Shaping a nanobody against a Nocardiopsaceae HEAT repeat protein

A methionine near the end of a helix, with a glutamine beside it, marks the site this nanobody (VHH) is modelled to cover on a HEAT repeat protein from Nocardiopsaceae. The target sequence may represent one domain of that protein. All structures and binding effects described here come from computation rather than measurement.

Target sequence: MRYEEPERFEREDLARAQMSGDAGEVCSVLIGLVFHDGDWKWLQDTCLGLMDHDAGEVRTCAVTGMGHIARMYGNIEKDVVTHALERMRMDSKTAGAAENALEDIHIFSS

Starting nanobody: QVQLVESGGGLVQPGGRLRLSCAASGFTFPIELMQWYRQSPGTERELVAAILIENGQTDYGDSVKGRFTISRDNAKTTVYLEMNSLKPEDTATYYCSAWVNARYYWGRGTQVTVSS

Backbone model:
């Protein structure tokens, strides 16, 4: 029996996923990039941009991804990210994810 | 300042043709993806066509395949939507969008009305 390896994505896959119009594909690629890309600043800016996405599912995974960046790297632009996450608390689709991400920032970022 | 400006909308008879343009300006990074969306009152926004700017790869919504063609200019700052064999159900506001450096930008839209 073989393990299923995690799918590895490149940054160009995010543009292709957006091209498809499939919110689930955008989220899968975004989260994969959060785990694999390694550039916390690029990842942060990408999540910040996707918090304005038309699909609530994408906004939610962008918020979740932000918390994960804080957990993995321990370094983010706190003021910018906190303001964005406070805005996301006002959106009923993202409010719970935003509270979790704010907690991660408090715990894990310097 | 960044802008996406749609043009070319109007009133046309069924079976007619229109060509929409979306001109991008003010971006300091290369545009990676441009798309056309449309929305009629009381409906959800629908993807119409998309183009990856560097390699020219395209995709289309099922309802417009074979009738609509997306293309780009040589400078890669303007995209076009050639709309052929127009039907009343193509009536909508058509929006251009651009994906640039992890940011998503929208135009104001242009109205297309297909009516006999």
């Amino acid at each position: 029996m073989r393990y299923e390896e995690p799918e590895r994505f490149e940054r160009e896959d995010l543009a292709r996923a957006q091209m498809s119009g499939d919110a689930g594909e955008v989220c899968s690629v975004l989260i994969g990039l959060v785990f694999h890309d390694g550039d916390w600043k690029w990842l942060q800016d990408t999540c910040l941009g996707l918090m304005d996405h038309d699909a609530g599912e994408v906004r939610t995974c962008a918020v979740t991804g932000m918390g994960h960046i804080a957990r993995m790297y321990g370094n983010i632009e706190k003021d910018v990210v906190t303001h964005a996450l406070e805005r996301m608390r006002m959106d009923s689709k993202t409010a719970g994810a935003a509270e979790n991400a704010l907690e991660d920032i408090h715990i894990f970022s310097s | 300042q960044v802008q996406l400006v749609e043009s070319g909308g109007g009133l046309v008879q069924p079976g007619g043709r229109l060509r929409l343009s979306c001109a991008a300006s003010g971006f300091t990074f290369p545009i990676e993806l441009m798309q056309w969306y449309r929305q009629s009152p009381g409906t959800e926004r629908e993807l119409v066509a998309a183009i990856l700017i560097e390699n020219g790869q395209t995709d289309y919504g099922d309802s417009v395949k074979g009738r609509f063609t997306i293309s780009r200019d040589n400078a890669k700052t303007t995209v076009y939507l050639e709309m052929n064999s127009l039907k009343p159900e193509d009536t909508a506001t058509y929006y251009c969008s651009a994906w640039v450096n992890a940011r998503y930008y929208w135009g104001r839209g242009t109205q297309v009305t297909v009516s006999s």

Residues are numbered sequentially along each chain, without an antibody numbering scheme. In the starting model, the target's M19 is surrounded by the binder's L33 from CDR1 and A50, L52, Q57 and D59 from CDR2. The neighboring target Q18 forms hydrogen bonds with binder Q35, Y37 and Y104. CDR3 also reaches a second target helix, at T46 and L50, and framework R45 makes a salt bridge with target D54. Each candidate is built from, and compared with, the parent sequence, meaning the best design up to that point. All mutations are in the binder.

1. Q57D changes a CDR2 glutamine that rests against target M19. The candidate outperforms the starting design in silico and becomes the parent sequence. The aspartate gives up the methionine contact and forms a salt bridge with target R16. That charge pairing probably accounts for the gain, even though binder W99 loses its packing on target L14 and binder Y104 its packing on Q18.

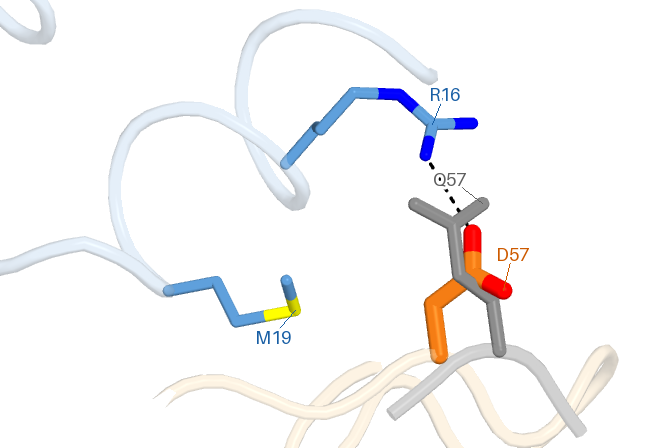
Q57D beside target R16 and M19, with the old side chain in gray, the new one in orange and target residues in blue. Throughout, dashed lines are the polar contacts of just the one model drawn; a bond that most other predictions lack is treated as absent in the text.

2. L33P puts proline in place of the CDR1 leucine that lies across target Q18 and M19. The mutation is predicted to diminish binding and is dropped. No reliable docking arrangement emerges, so there are no new contacts to read. Proline has less reach than leucine and restricts the backbone, and either could matter.

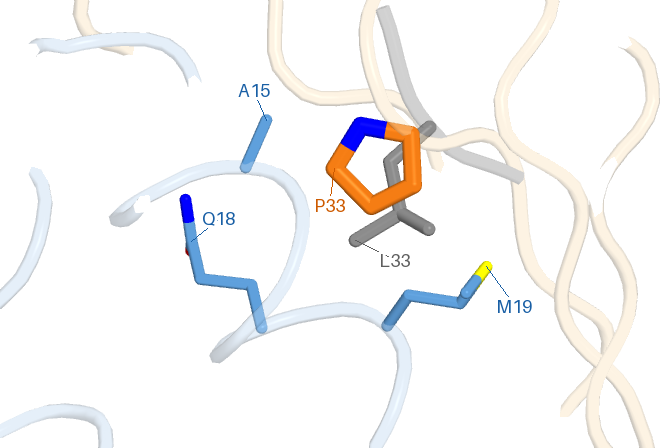
L33P with target A15, Q18 and M19.

3. W99F alters the CDR3 tryptophan that packs against target Q18, G49 and L50. This candidate underperforms by a wide margin in silico, and the tryptophan stays. The complex can no longer be modelled with confidence. Since W99 spans the two target helices, a reasonable inference is that a single ring is too small to cover the same ground.

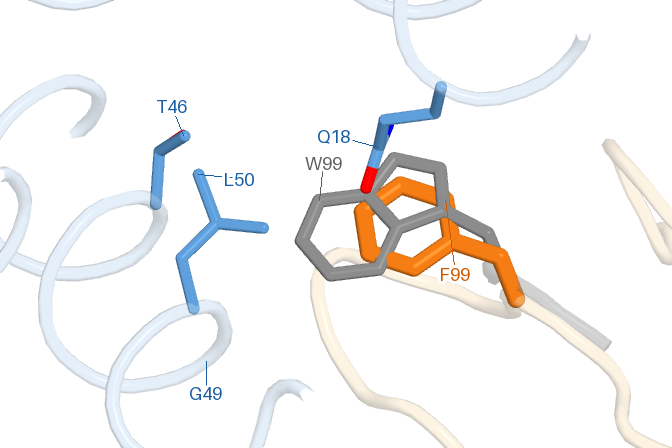
W99F with target Q18, T46, G49 and L50.

4. L33K swaps the leucine on target Q18 and M19 for lysine. Binding is predicted to diminish sharply, and the parent sequence is unchanged. The nanobody's placement becomes uncertain. Lysine has a long aliphatic stem, but its charged tip would probably be costly to bury beside a methionine.

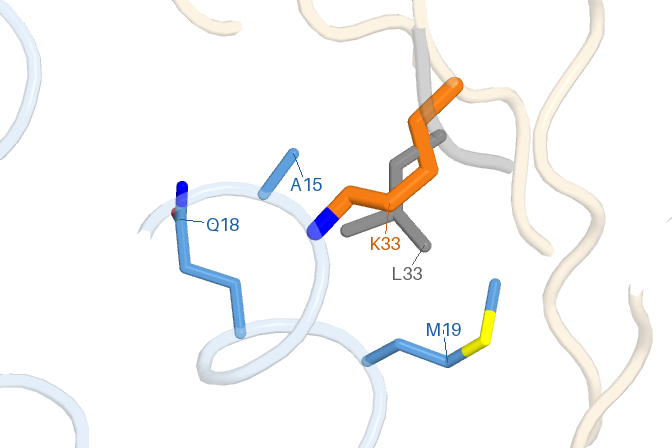
L33K with target A15, Q18 and M19.

5. T58I replaces a CDR2 threonine that only grazes target M19. In silico it underperforms the parent sequence, so it is not kept. Isoleucine makes the same marginal contact, and the added hydrocarbon finds nothing more to pack against. The contacts do not explain the decline.

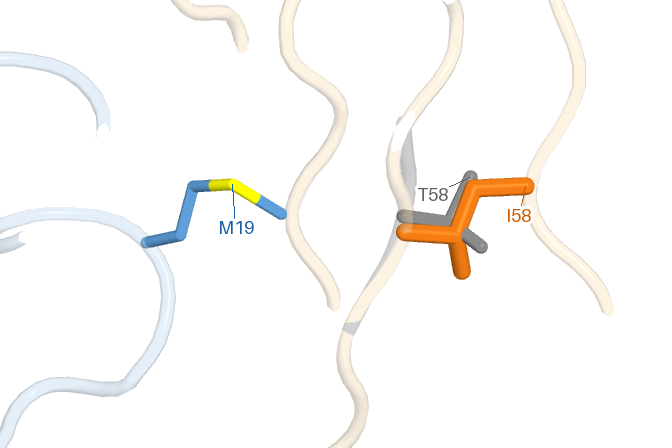
T58I near target M19.

6. A102T enlarges a CDR3 alanine that now sits against target D45. The mutation is predicted to boost binding substantially and joins Q57D in the parent sequence. Threonine keeps the D45 contact and also packs on target W42 and T46. Its short, branched side chain seems to fill space along this helix that alanine leaves open, while its hydroxyl may suit the partly polar surroundings.

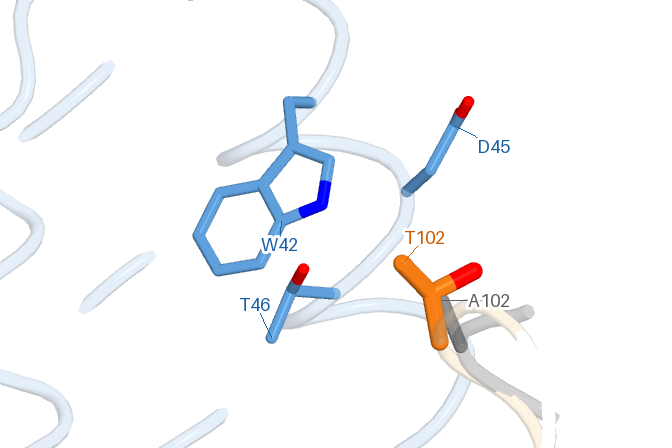
A102T against target W42, D45 and T46.

7. L33S trades the leucine contacting target Q18 and M19 for serine. The candidate underperforms badly in silico and is set aside. It gives no trustworthy model of the complex. A small polar side chain would leave much of the methionine uncovered, which suggests, along with the proline and lysine results, that this position needs nonpolar bulk.

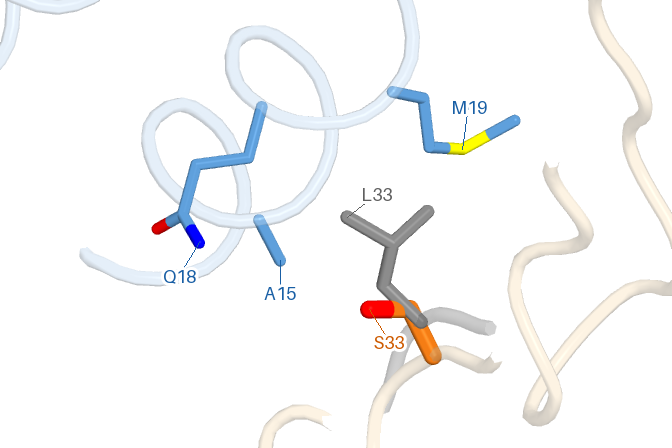
L33S with target A15, Q18 and M19.

8. T102I+Y104K changes two CDR3 residues. T102 packs on target W42, D45 and T46, while Y104 both packs against and hydrogen-bonds to target Q18 and H53. Together the mutations are predicted to diminish binding greatly, and neither is kept. With no dependable structure, the blame cannot be divided. Isoleucine removes a hydroxyl near an acidic residue, and lysine removes the ring that connects Q18 with H53.

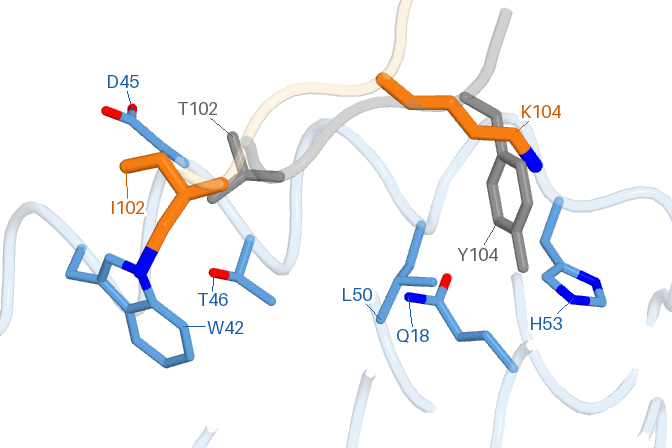
T102I+Y104K with target Q18, W42, D45, T46, L50 and H53.

9. L33N+W99F alters the leucine on target Q18 and M19 together with the tryptophan on target Q18 and L50. The pair heavily underperforms the parent sequence in silico and is discarded. Again the binding arrangement is unresolved. W99F already caused a large predicted loss by itself, so this tells us little about asparagine at position 33.

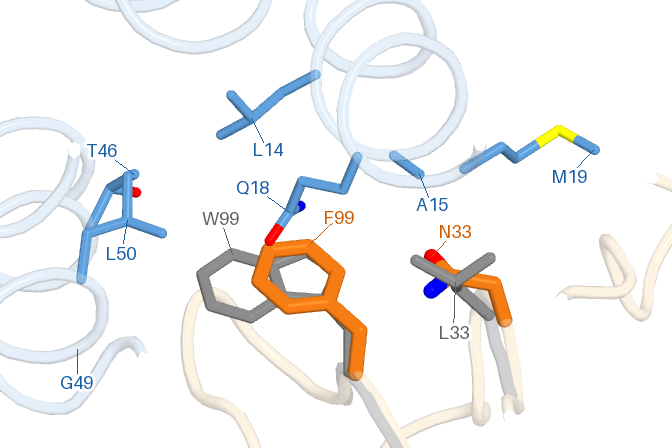
L33N+W99F laid onto the parent sequence's pose, with target residues including Q18, M19, G49 and L50.

10. R103L replaces a CDR3 arginine that has no persistent contact with the target. The mutation is predicted to diminish binding steeply, so the arginine remains. The model no longer settles on a convincing complex, and direct contacts offer no explanation. The arginine may help shape the loop between T102 and Y104, or its charge may complement an acidic target, but both ideas are conjecture.

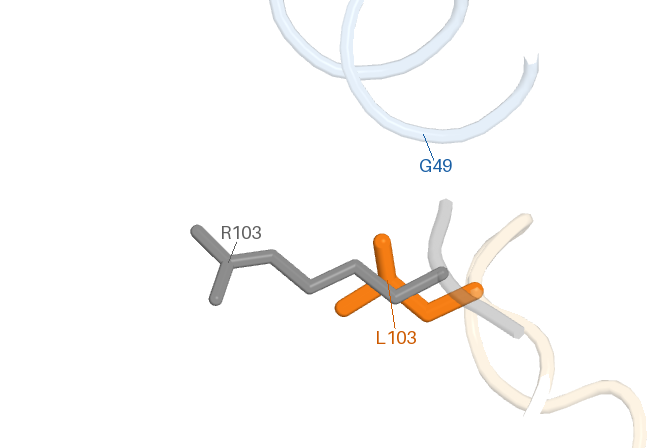
R103L near target G49.

11. L33F+T58S changes the leucine on target Q18 and M19 and the threonine that brushes M19. This candidate strongly outperforms the parent sequence in silico, and both mutations are carried forward. Phenylalanine retains Q18 and M19 and extends to target A15, while serine has no lasting contact. The surroundings adjust too: binder E32 picks up A15, W99 regains target G49, D59 moves from M19 to target S20, and L52 loses A15 and R16. A flat ring covering more of the helix is an appealing explanation, but neither mutation is tested alone, so the credit belongs to the pair.

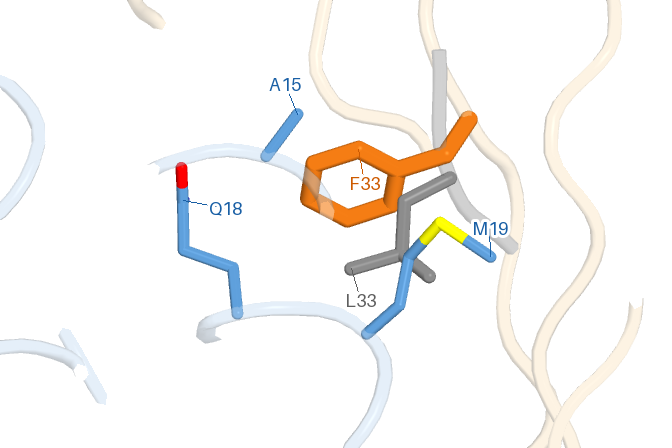
L33F against target A15, Q18 and M19.

12. Y104I replaces the tyrosine that, in the current parent sequence, hydrogen-bonds to target Q18 and packs on H53. The mutation is predicted to diminish binding severely and is not adopted. Isoleucine barely reaches Q18. Binder W106 gains a contact with target D54, but the D57 salt bridge to R16 disappears, as do the contacts of binder E32 with A15 and D59 with S20. Such distant losses suggest that the whole nanobody sits differently.

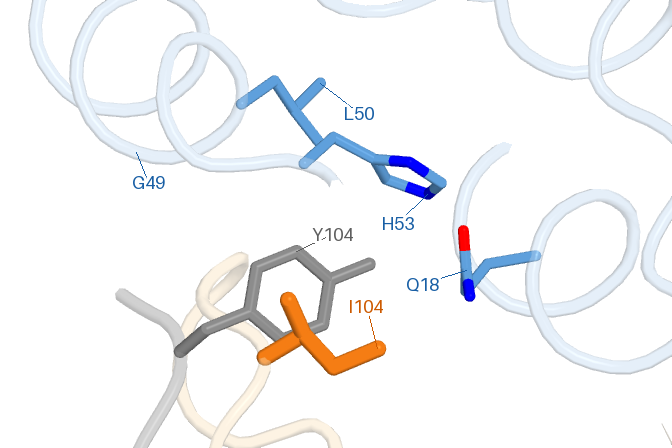
Y104I with target Q18, G49, L50 and H53.

13. D59T exchanges the CDR2 aspartate resting on target S20 for threonine. Predicted binding is essentially unchanged, and the parent sequence keeps aspartate. Threonine forms a hydrogen bond to the backbone of target M19 in place of the S20 packing. One modest interaction apparently substitutes for another, so the negative charge here looks dispensable.

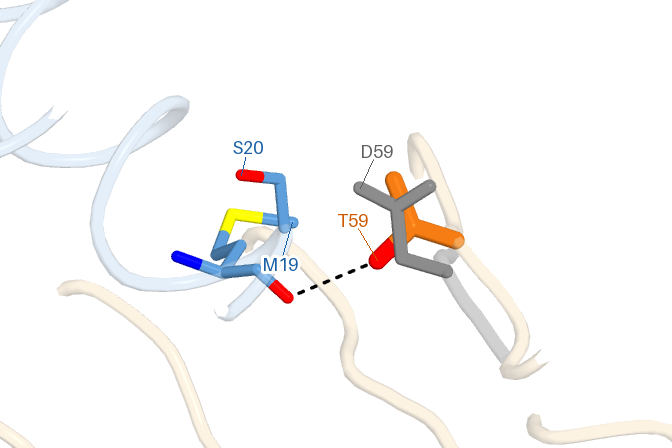
D59T beside target M19 and S20.

14. A50E introduces glutamate where a CDR2 alanine packs on target M19. The candidate underperforms markedly in silico, and alanine is retained. No well-defined complex is predicted. Alanine probably leaves room for the methionine, whereas glutamate would crowd it and bring a charge into a nonpolar contact.

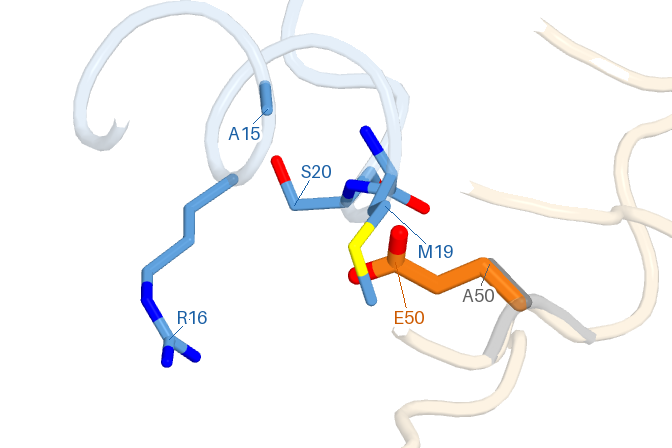
A50E laid onto the parent sequence's pose, with target A15, R16, M19 and S20.

15. T102Y+Y104Q changes the threonine on target D45 and T46 along with the tyrosine that engages target Q18 and H53. The combination is predicted to diminish binding considerably, and the parent sequence stands. The docking is too uncertain to interpret. Tyrosine may be too large for position 102, and glutamine lacks the ring at 104, but their effects cannot be separated.

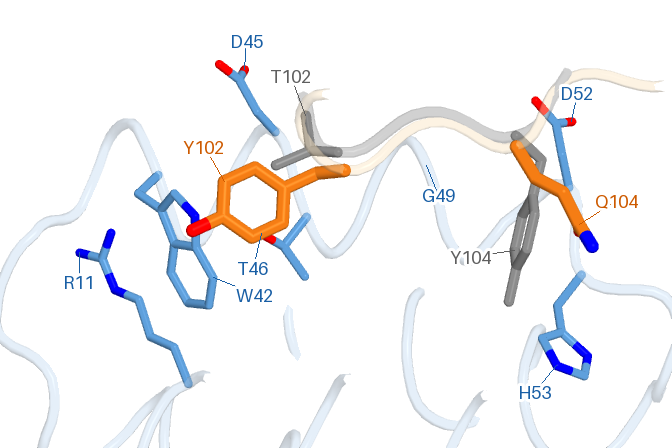
T102Y+Y104Q laid onto the parent sequence's pose, with target residues including W42, D45, T46 and H53.

16. W99T puts threonine in place of the tryptophan lying on target Q18, G49 and L50. In silico the candidate underperforms drastically and is rejected. As with phenylalanine, the nanobody finds no convincing position. Both results fit a need for the broad indole surface, which can lie close to a helix where glycine leaves it open.

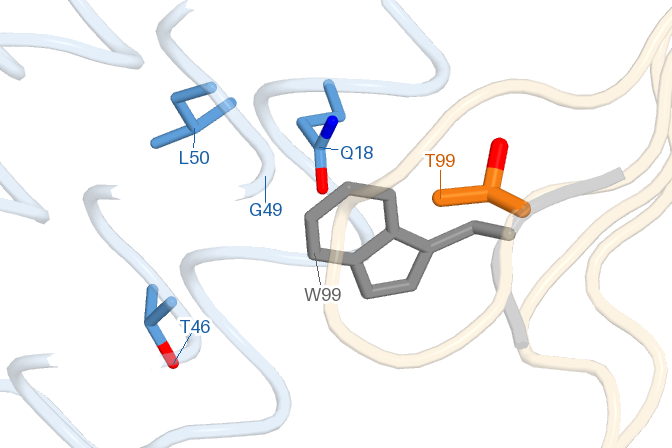
W99T with target Q18, T46, G49 and L50.

17. Y104G removes the side chain that hydrogen-bonds to target Q18 and leans on H53. This is predicted to diminish binding, so tyrosine stays. Glycine makes no sustained contact, and binder E32 and D59 lose their packing on target A15 and S20. The decline is milder than with isoleucine, and the D57 salt bridge survives. Losing the tyrosine's interactions likely hurts in both cases, with the branched isoleucine perhaps disturbing the fit further.

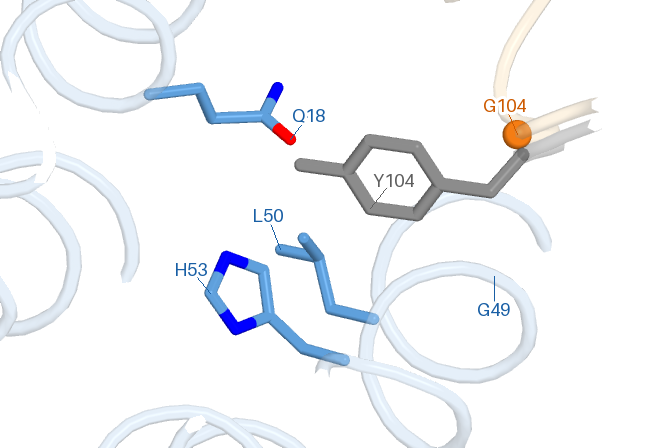
Y104G with target Q18, G49, L50 and H53.

18. F33W+Q35T alters two CDR1 residues: the phenylalanine on target A15, Q18 and M19, and the glutamine that hydrogen-bonds to the Q18 backbone. The candidate underperforms by a large margin in silico, and neither mutation is kept. Tryptophan touches the same residues as phenylalanine, but threonine no longer engages the target. Binder W99 also loses Q18, E32 loses A15, and D59 loses S20. The missing backbone hydrogen bond is a plausible cause, though the larger ring could equally be pushing the surfaces apart.

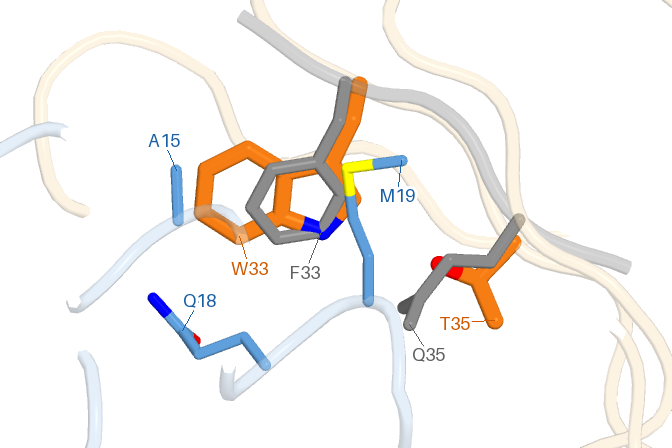
F33W+Q35T with target A15, Q18 and M19.

19. N55E replaces a CDR2 asparagine in faint contact with target R16. The mutation is predicted to diminish binding and is left out. The glutamate ends up close to target E12, a like charge, instead of pairing with the arginine. Binder L52 regains R16 while E32 loses A15. Repulsion from E12 is the likely reason for the decline.

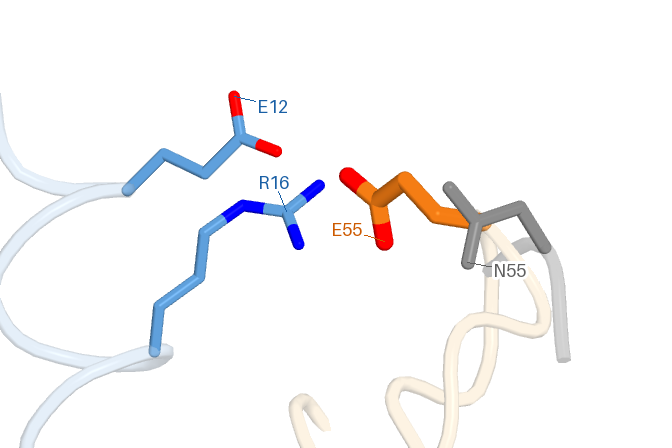
N55E near target E12 and R16.

The best design overall is candidate 11, carrying L33F+Q57D+T58S+A102T. It far outperforms the starting nanobody in silico, and its interface is modelled with confidence.

Final nanobody: QVQLVESGGGLVQPGGRLRLSCAASGFTFPIEFMQWYRQSPGTERELVAAILIENGDSDYGDSVKGRFTISRDNAKTTVYLEMNSLKPEDTATYYCSAWVNTRYYWGRGTQVTVSS

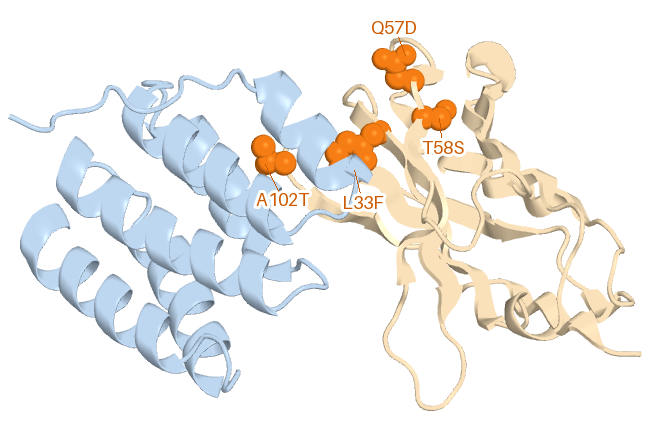
The final complex, with the target in pale blue, the binder in pale orange and the side chains that differ from the start as orange spheres.

The predictions favor a binder that encloses target M19 in nonpolar side chains and holds Q18 with both packing and hydrogen bonds. Around the methionine, that means a sizeable hydrophobic residue at binder position 33, a small one at 50, and L52 alongside. Phenylalanine at 33 does best, though only tested together with serine at 58. At Q18, the favored arrangement has binder Q35 bonding to the backbone, Y104 supplying a hydrogen bond while its ring rests on target H53, and W99 bridging to target G49 and L50. Toward the edges, the predictions favor aspartate at 57 to pair with target R16 and a compact threonine at 102 against target D45 and T46. Position 59 accepts either aspartate or threonine.

The changes to avoid, on this computed evidence, are proline, serine or lysine at 33, glutamate at 50, isoleucine at 58, and smaller replacements for W99 or Y104. Negative charge needs careful placement, since it helps at 57 but meets target E12 at 55. Binder R103 is also best kept, even though it makes no steady contact with the target.